Researcher: The target is the lysine N-acyltransferase MbtK from Bacillaceae: MAFECSITEESGRTISFRPVNEEDVPILHKWMHQKHIYPFWKLNLPLEEIKIWVKNSISSRHKRVFMGYLNDEPVCYVIGYDVRQDPIRHFYSIEPRDMGMHLLIGPRRLLNKEDGETIIRAMTWFLFEKFGANRMIGEPDYRNRIVIPILKKLGANVVKEIQINEKRAKLVIANRNEFHQNISDSNITSSFHLLNSPDHEWEVFNEAVKHGSS

The starting minibinder is: MAPFTFEDLKSIAEARGYYLLRRGEFYYLAAKKDVENPEEVPREKLRRLARISDVSEEDSRRFLLRELRKR

In silico complex, binder last:
């Protein structure tokens, strides 16, 4: 499966993303059973059920799903999704080209400020550039002491705390222009490359003026 | 948003030979072999699982998956 981007750090480490495929089922199944993952994702399911979930995720018209790599190692799973088809729509005012996102970092060793920042920065850049999103919408668990400070450092705003069913979360919004300005103003020497054509025509973004779409 | 949805649950049920349905205030299963149209399932072919309001959305996923595994 061809990679869609390459972000190379000064250190020589490369972060890359590619579409998920069915060969990813074993590692996704493994990650979902990890102690740092299953309390939050609650997908510690039998292999055959993960396979169904992965197939549905790949074919969905309302989300795009990616595997992220650090060099040759798969390290994360990324969802970009249609906020208008999601319960998050009840908690804020949707604007044109808003994109929701979820991130799962598989290896526990990478759950730290430095590696988390590298992965989150790369993912955020990729989703903005690949899809032409104007804002990225996140809902990290309120207890996430790693991700929330990283998002703020990258220029995102913590808007409020929300309750989505049984989840207490912080509603976090990253603006495209503020994110790029933040990278430009920083001492970061990473290089960022899209390797495939942008998908700015994903229909879900072009329906922002239509309310109550069922 | 949960990355795992009711549509995923429906797909899992269908792979096991069942329609997973919301009718009124309840979740139901209906064996696919017993019905021609999942929108018009006779009441005697519905297996009632739980009241929708009695199970949180996250707990609904765990509960419904457990019921599907029982057969």
């Amino acid at each position: 499966m061809a990679f869609e981007c390459s972000i190379t750090e000064e250190s020589g480490r490369t972060i890359s993303f590619r579409p998920v495929n069915e060969e990813d089922v074993p590692i996704l199944h493994k990650w979902m059973h990890q102690k740092h993952i299953y309390p939050f994702w609650k997908l510690n399911l039998p292999l055959e059920e993960i396979k169904i979930w992965v197939k549905n995720s790949i074919s969905s018209r309302h989300k795009r799903v990616f595997m992220g790599y650090l060099n040759d190692e798969p390290v994360c799973y990324v969802i970009g999704y249609d906020v208008r088809q999601d319960p998050i729509r009840h908690f804020y005012s949707i604007e044109p080209r808003d994109m929701g996102m979820h991130l799962l970092i598989g290896p526990r060793r990478l759950l730290n400020k430095e590696d988390g920042e590298t992965i989150i920065r790369a993912m955020t850049w990729f989703l903005f550039e690949k899809f032409g999103a104007n804002r990225m919408i996140g809902e990290p668990d309120y207890r996430n002491r790693i991700v929330i400070p990283i998002l703020k450092k990258l220029g995102a705003n913590v808007v409020k705390e929300i309750q989505i069913n049984e989840k207490r979360a912080k509603l976090v919004i990253a603006n495209r222009n503020e994110f790029h300005q933040n990278i430009s103003d920083s001492n970061i020497t990473s290089s960022f490359h899209l390797l495939n054509s942008p998908d700015h025509e994903w229909e879900v973004f072009n329906e922002a003026v239509k309310h109550g779409s069922s | 948003m949960a990355p795992f949805t009711f549509e995923d649950l429906k797909s899992i049920a269908e792979a096991r030979g069942y329609y997973l349905l919301r009718r009124g205030e309840f979740y139901y299963l209906a064996a696919k072999k017993d019905v021609e149209n999942p929108e018009e399932v006779p009441r005697e072919k519905l297996r009632r699982l739980a009241r929708i309001s009695d199970v949180s959305e996250e707990d609904s996923r765990r509960f419904l998956l457990r019921e599907l595994r029982k057969r």

Modeller: All structures and effects of sequence changes here are inferred from computational predictions, not measured.

Researcher: The first mutant changes binder D to A at position 8, E to D at 58 and L to N at 65. What happens?

Modeller: D8 hydrogen-bonds to target N56, E58 forms a salt bridge with target K42, and L65 grazes target L45 and E49. The mutant scores far below the start, with no reliable pose. Alanine cannot keep that hydrogen bond, but any of the changes could be responsible.

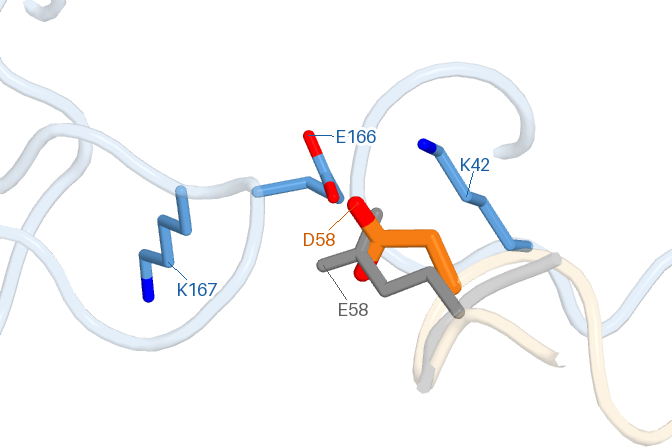
E to D at 58, overlaid on the starting pose near target K42, E166 and K167, with the old side chain gray, the new one orange and target residues blue. Here and below, any dashes link polar atoms that lie close in one sampled model; the text follows the consensus of the predictions, so the two can differ.

Researcher: What about F to S at 4 and E to R at 57?

Modeller: F4, in the binder's opening loop, rests on target L43, L45 and W53, while E57 hydrogen-bonds to target N165. The calculation strongly disfavors the pair and cannot place the binder confidently. Small, polar serine probably covers that hydrophobic patch poorly, though arginine may also contribute.

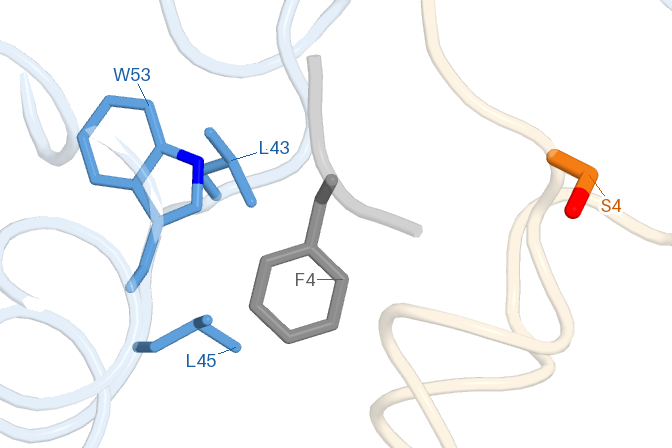
F to S at 4, overlaid on the starting pose beside target L43, L45 and W53.

Researcher: And P to V at 3, F to W at 4 and I to F at 12?

Modeller: Besides F4's patch, this involves P3, which lies against target W41, and I12, which meets target E49 and I52 from the first helix. Predicted affinity falls sharply, and no dependable pose emerges. The larger rings may crowd the interface, or the loop may need proline's rigidity.

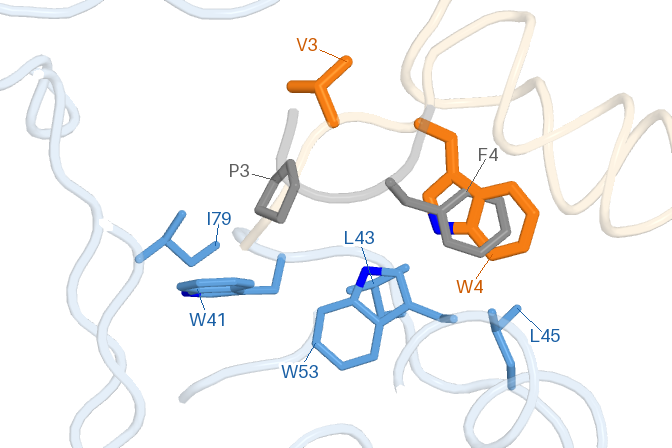
F to W at 4 and P to V at 3, overlaid on the starting pose near target W41, L43, L45, W53 and I79.

Researcher: How about A to S at 2 and F to L at 4?

Modeller: A2 has no steady contact, and F4 covers the same patch. This mutant is predicted to bind better and becomes the incumbent. S2 stays free and L4 keeps only target L43, but binder P3 gains L43 and binder M1 gains target I79. A smaller hydrophobic residue may let the loop settle, though serine's share is unknown.

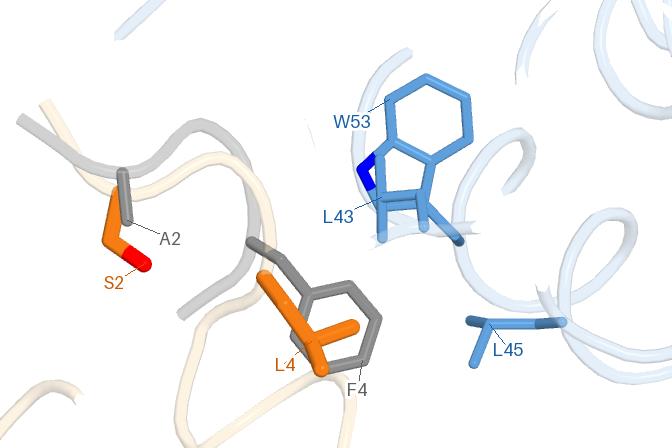
F to L at 4 and A to S at 2, with target L43, L45 and W53.

Researcher: Next, D to P at 8, E to Q at 57 and R to K at 69?

Modeller: D8 and E57 hydrogen-bond to target N56 and N165 respectively, and R69 pairs with target E49. The predicted effect is negative. The binder adopts a different pose, with P8 against target K42 and L43, while Q57 and K69 lose contact. Those polar links may have held its orientation, and proline can also disturb a helix.

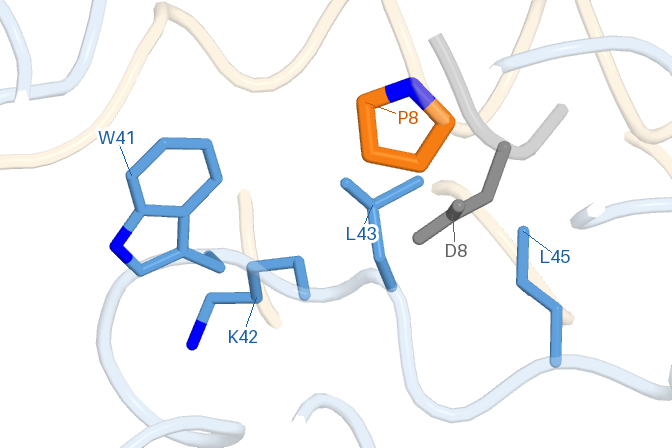
D to P at 8, with the old binder overlaid on the new pose near target W41, K42, L43 and L45.

Researcher: What do R to Y at 16 and E to D at 58 do?

Modeller: R16 makes a salt bridge with target E49, and E58 now leans on target E166. The mutant scores far below the incumbent and has no trustworthy pose. Losing the charge pair could matter, but the changes cannot be separated.

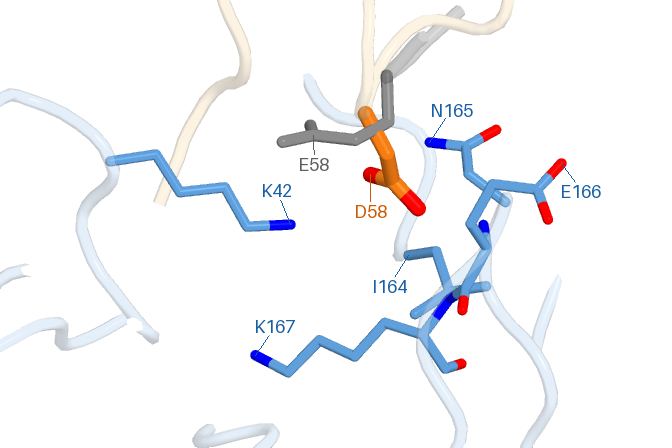
E to D at 58, overlaid on the incumbent's pose near target K42, N165 and E166.

Researcher: And S to A at 11 with E to D at 58?

Modeller: S11 hydrogen-bonds to target N56, and E58 rests on target E166. The mutant is predicted to bind worse. A11 only brushes target I52, D58 has no lasting contact, and binder R69 loses its salt bridge to target E49. New contacts elsewhere apparently fail to compensate.

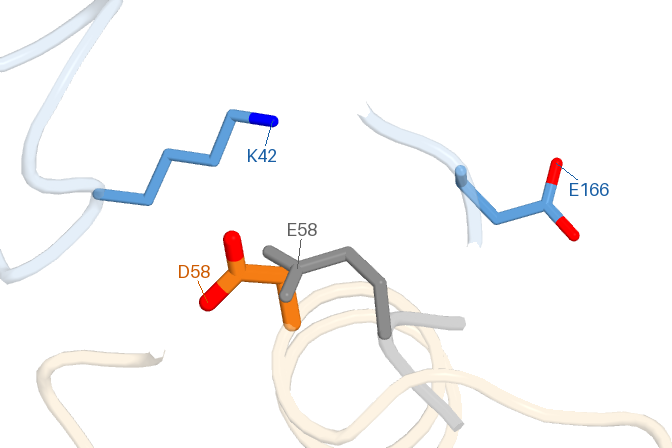
E to D at 58, with target K42 and E166.

Researcher: What about L to V at 9 with S to A at 11?

Modeller: L9 makes no steady target contact, and S11 has its bond to target N56. Predicted affinity rises, so both changes carry forward. V9 remains out of contact, and A11 skims target I52 and N56. The serine's bond thus looks dispensable, but the contacts do not explain the gain.

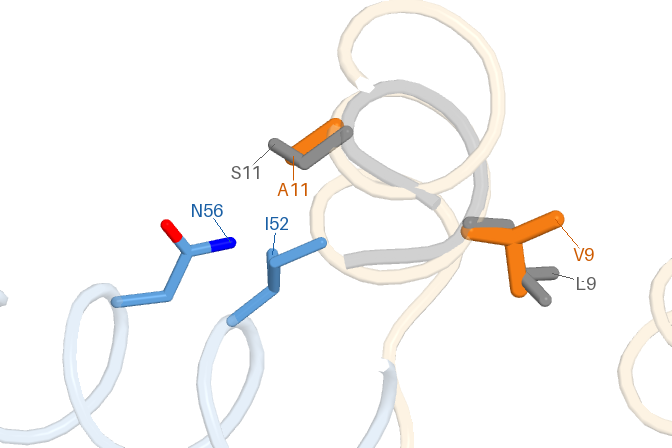
S to A at 11 and L to V at 9, with target I52 and N56.

Researcher: Then M to G at 1 and A to R at 15?

Modeller: M1 nestles against target I79, Y81, D86 and H102, and its backbone hydrogen-bonds to H102 and E139. A15 grazes target I52. The predicted effect is strongly negative. G1 retains backbone bonds but no packing, R15 meets target E48 and I52, and binder I12 leaves I52 as the pose shifts. Losing methionine's anchor, adding arginine's bulk, or both could explain it.

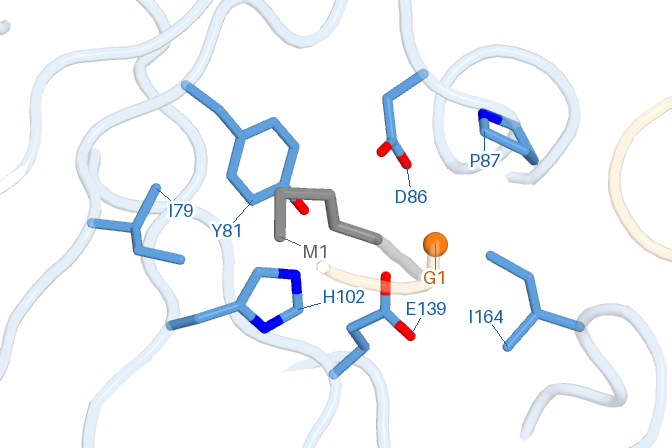
M to G at 1, with target I79, Y81, D86, H102 and E139.

Researcher: How do R to Y at 16, A to L at 50 and R to K at 61 fare?

Modeller: None of these residues steadily touches the target in the incumbent. The calculation favors the mutant, making it the new incumbent. Y16 lies against target E49 and hydrogen-bonds to it, while L50 and K61 make no steady contact. Tyrosine plausibly helps, but it also appeared in a strongly disfavored mutant, where it displaced a salt bridge, so context probably matters.

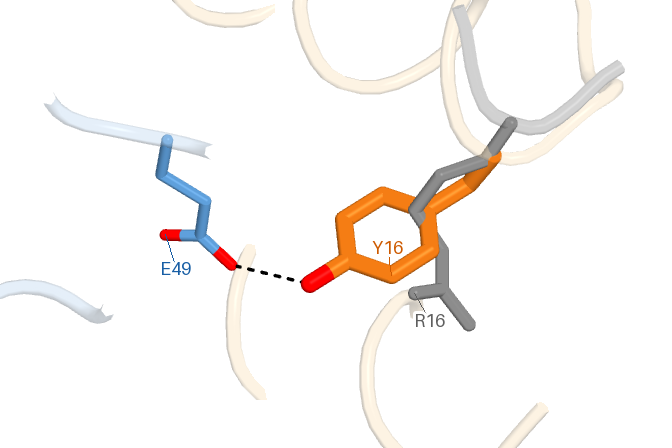
R to Y at 16, with target E49.

Researcher: What about M to R at 1, P to W at 3 and E to R at 57?

Modeller: M1 sits against target I79, Y81 and H102, P3 against target W41 and L43, and E57 brushes target E166. The mutant scores below the incumbent. R1 forms salt bridges with target D86 and E139, R57 forms one with E166, and W3 reaches methionine's former partners. The new charge pairs may not repay the cost of burying charges and rearranging the loop.

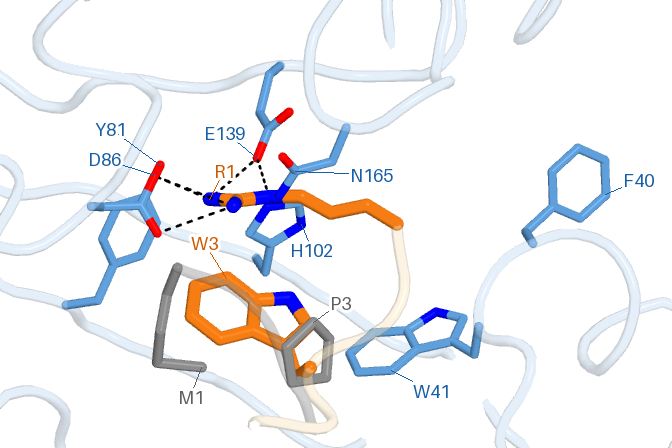
M to R at 1 and P to W at 3, with the old binder overlaid on the new pose near target W41, Y81, D86, H102 and E139.

Researcher: And E to D at 7 with R to Y at 69?

Modeller: E7 grazes target N56, while R69, in the second helix, rests on target P46 and pairs with E49. Predicted affinity falls. D7 behaves much like E7. Y69 hydrogen-bonds to E49 and packs against it but loses P46, and a neutral side chain probably suits that glutamate less well from here.

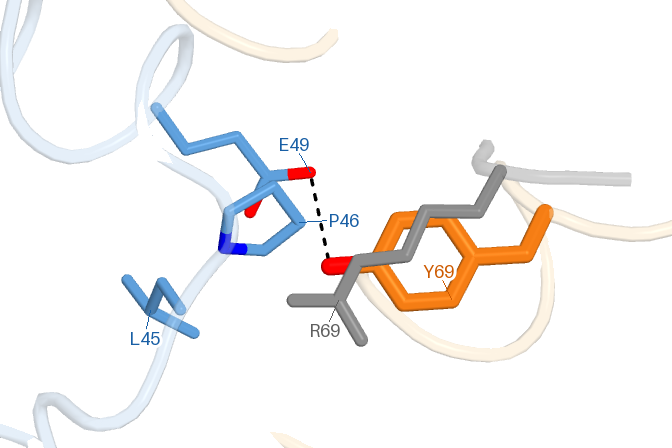
R to Y at 69, with target L45, P46 and E49.

Researcher: Next, E to N at 40, E to D at 58 and L to V at 68?

Modeller: Only E58 touches the target, lightly, at N165 and E166. The mutant scores about level with the incumbent, which stays. N40 and V68 remain out of contact. D58 pairs with target K42 but also presses on the like-charged E166, so the effects may cancel.

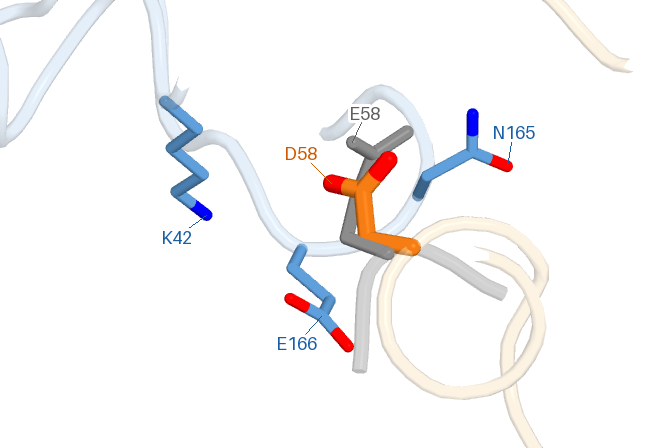
E to D at 58, with target K42, N165 and E166.

Researcher: What about A to P at 31 and D to E at 59?

Modeller: Neither has a steady target contact. The predicted effect is about neutral, and neither change is kept. P31 makes no contact either, and E59 approaches target E166, perhaps too exposed to water for the repulsion to matter.

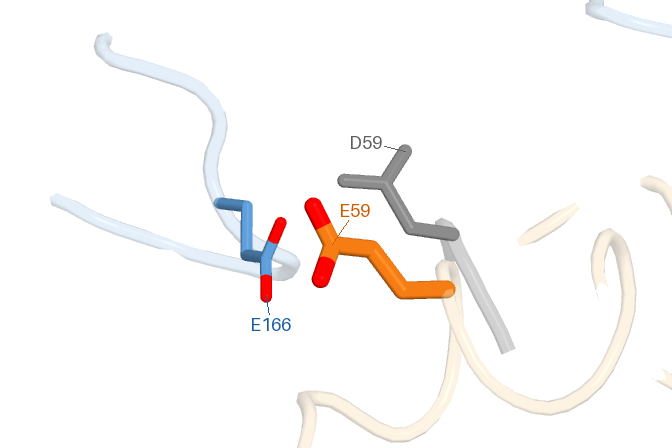
D to E at 59, with target E166.

Researcher: And E to D at 58 with D to E at 59?

Modeller: E58 skims target N165 and E166, and D59 is free. Predicted affinity hardly moves, so the incumbent stands. D58 rests on N165 and E59 again nears E166, suggesting that this edge tolerates either acidic side chain.

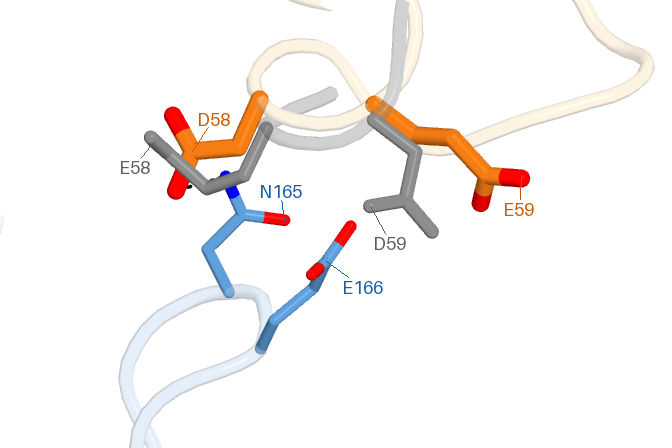
E to D at 58 and D to E at 59, with target N165 and E166.

Researcher: How about E to D at 58 with R to E at 62?

Modeller: E58 has those same light contacts, and R62 lies near the like-charged target K42. The calculation shows no real preference, leaving the incumbent in place. D58 pairs with K42 and E62 has no steady contact. Even swapping repulsion for attraction seems to bring little here.

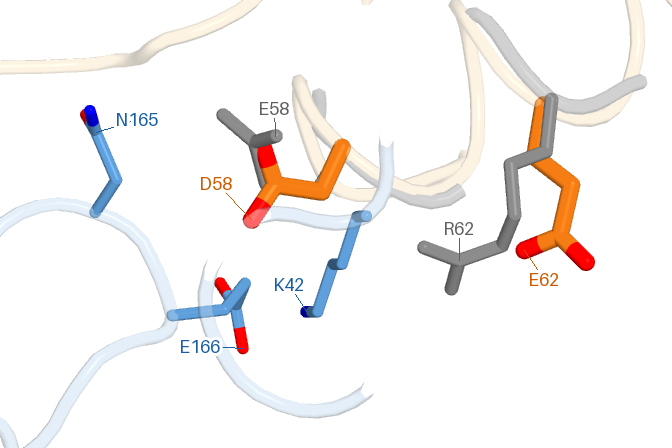
E to D at 58 and R to E at 62, with target K42, N165 and E166.

Researcher: Which design comes out best?

Modeller: The one carrying S2, L4, V9, A11, Y16, L50 and K61 scores far above the start and has a confidently predicted interface: MSPLTFEDVKAIAEAYGYYLLRRGEFYYLAAKKDVENPEEVPREKLRRLLRISDVSEEDSKRFLLRELRKR

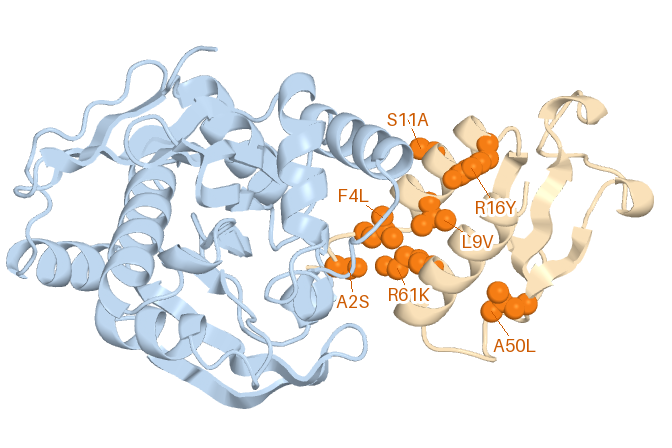
The final complex, with the target pale blue, the binder pale orange and side chains that differ from the start as orange spheres.

Researcher: What does this target want from a binder?

Modeller: The predictions favor a compact, largely hydrophobic opening loop, with binder M1 against target I79, Y81 and H102, P3 on target W41 and L43, and a medium-sized L4 on L43. From the first helix they favor D8 hydrogen-bonding to target N56, aliphatic I12 on target E49 and I52, and Y16 bonding to E49. From the second, they favor L65 on target L45 and positively charged R69 reaching P46 and E49.

They disfavor mutants with glycine or arginine at binder position 1, replacements for P3 or D8, serine or tryptophan at 4, or the loss of R69. Adjusting the side chains facing target K42 and E166 offers little predicted gain. Since every mutant combines changes, each single-position preference remains an inference.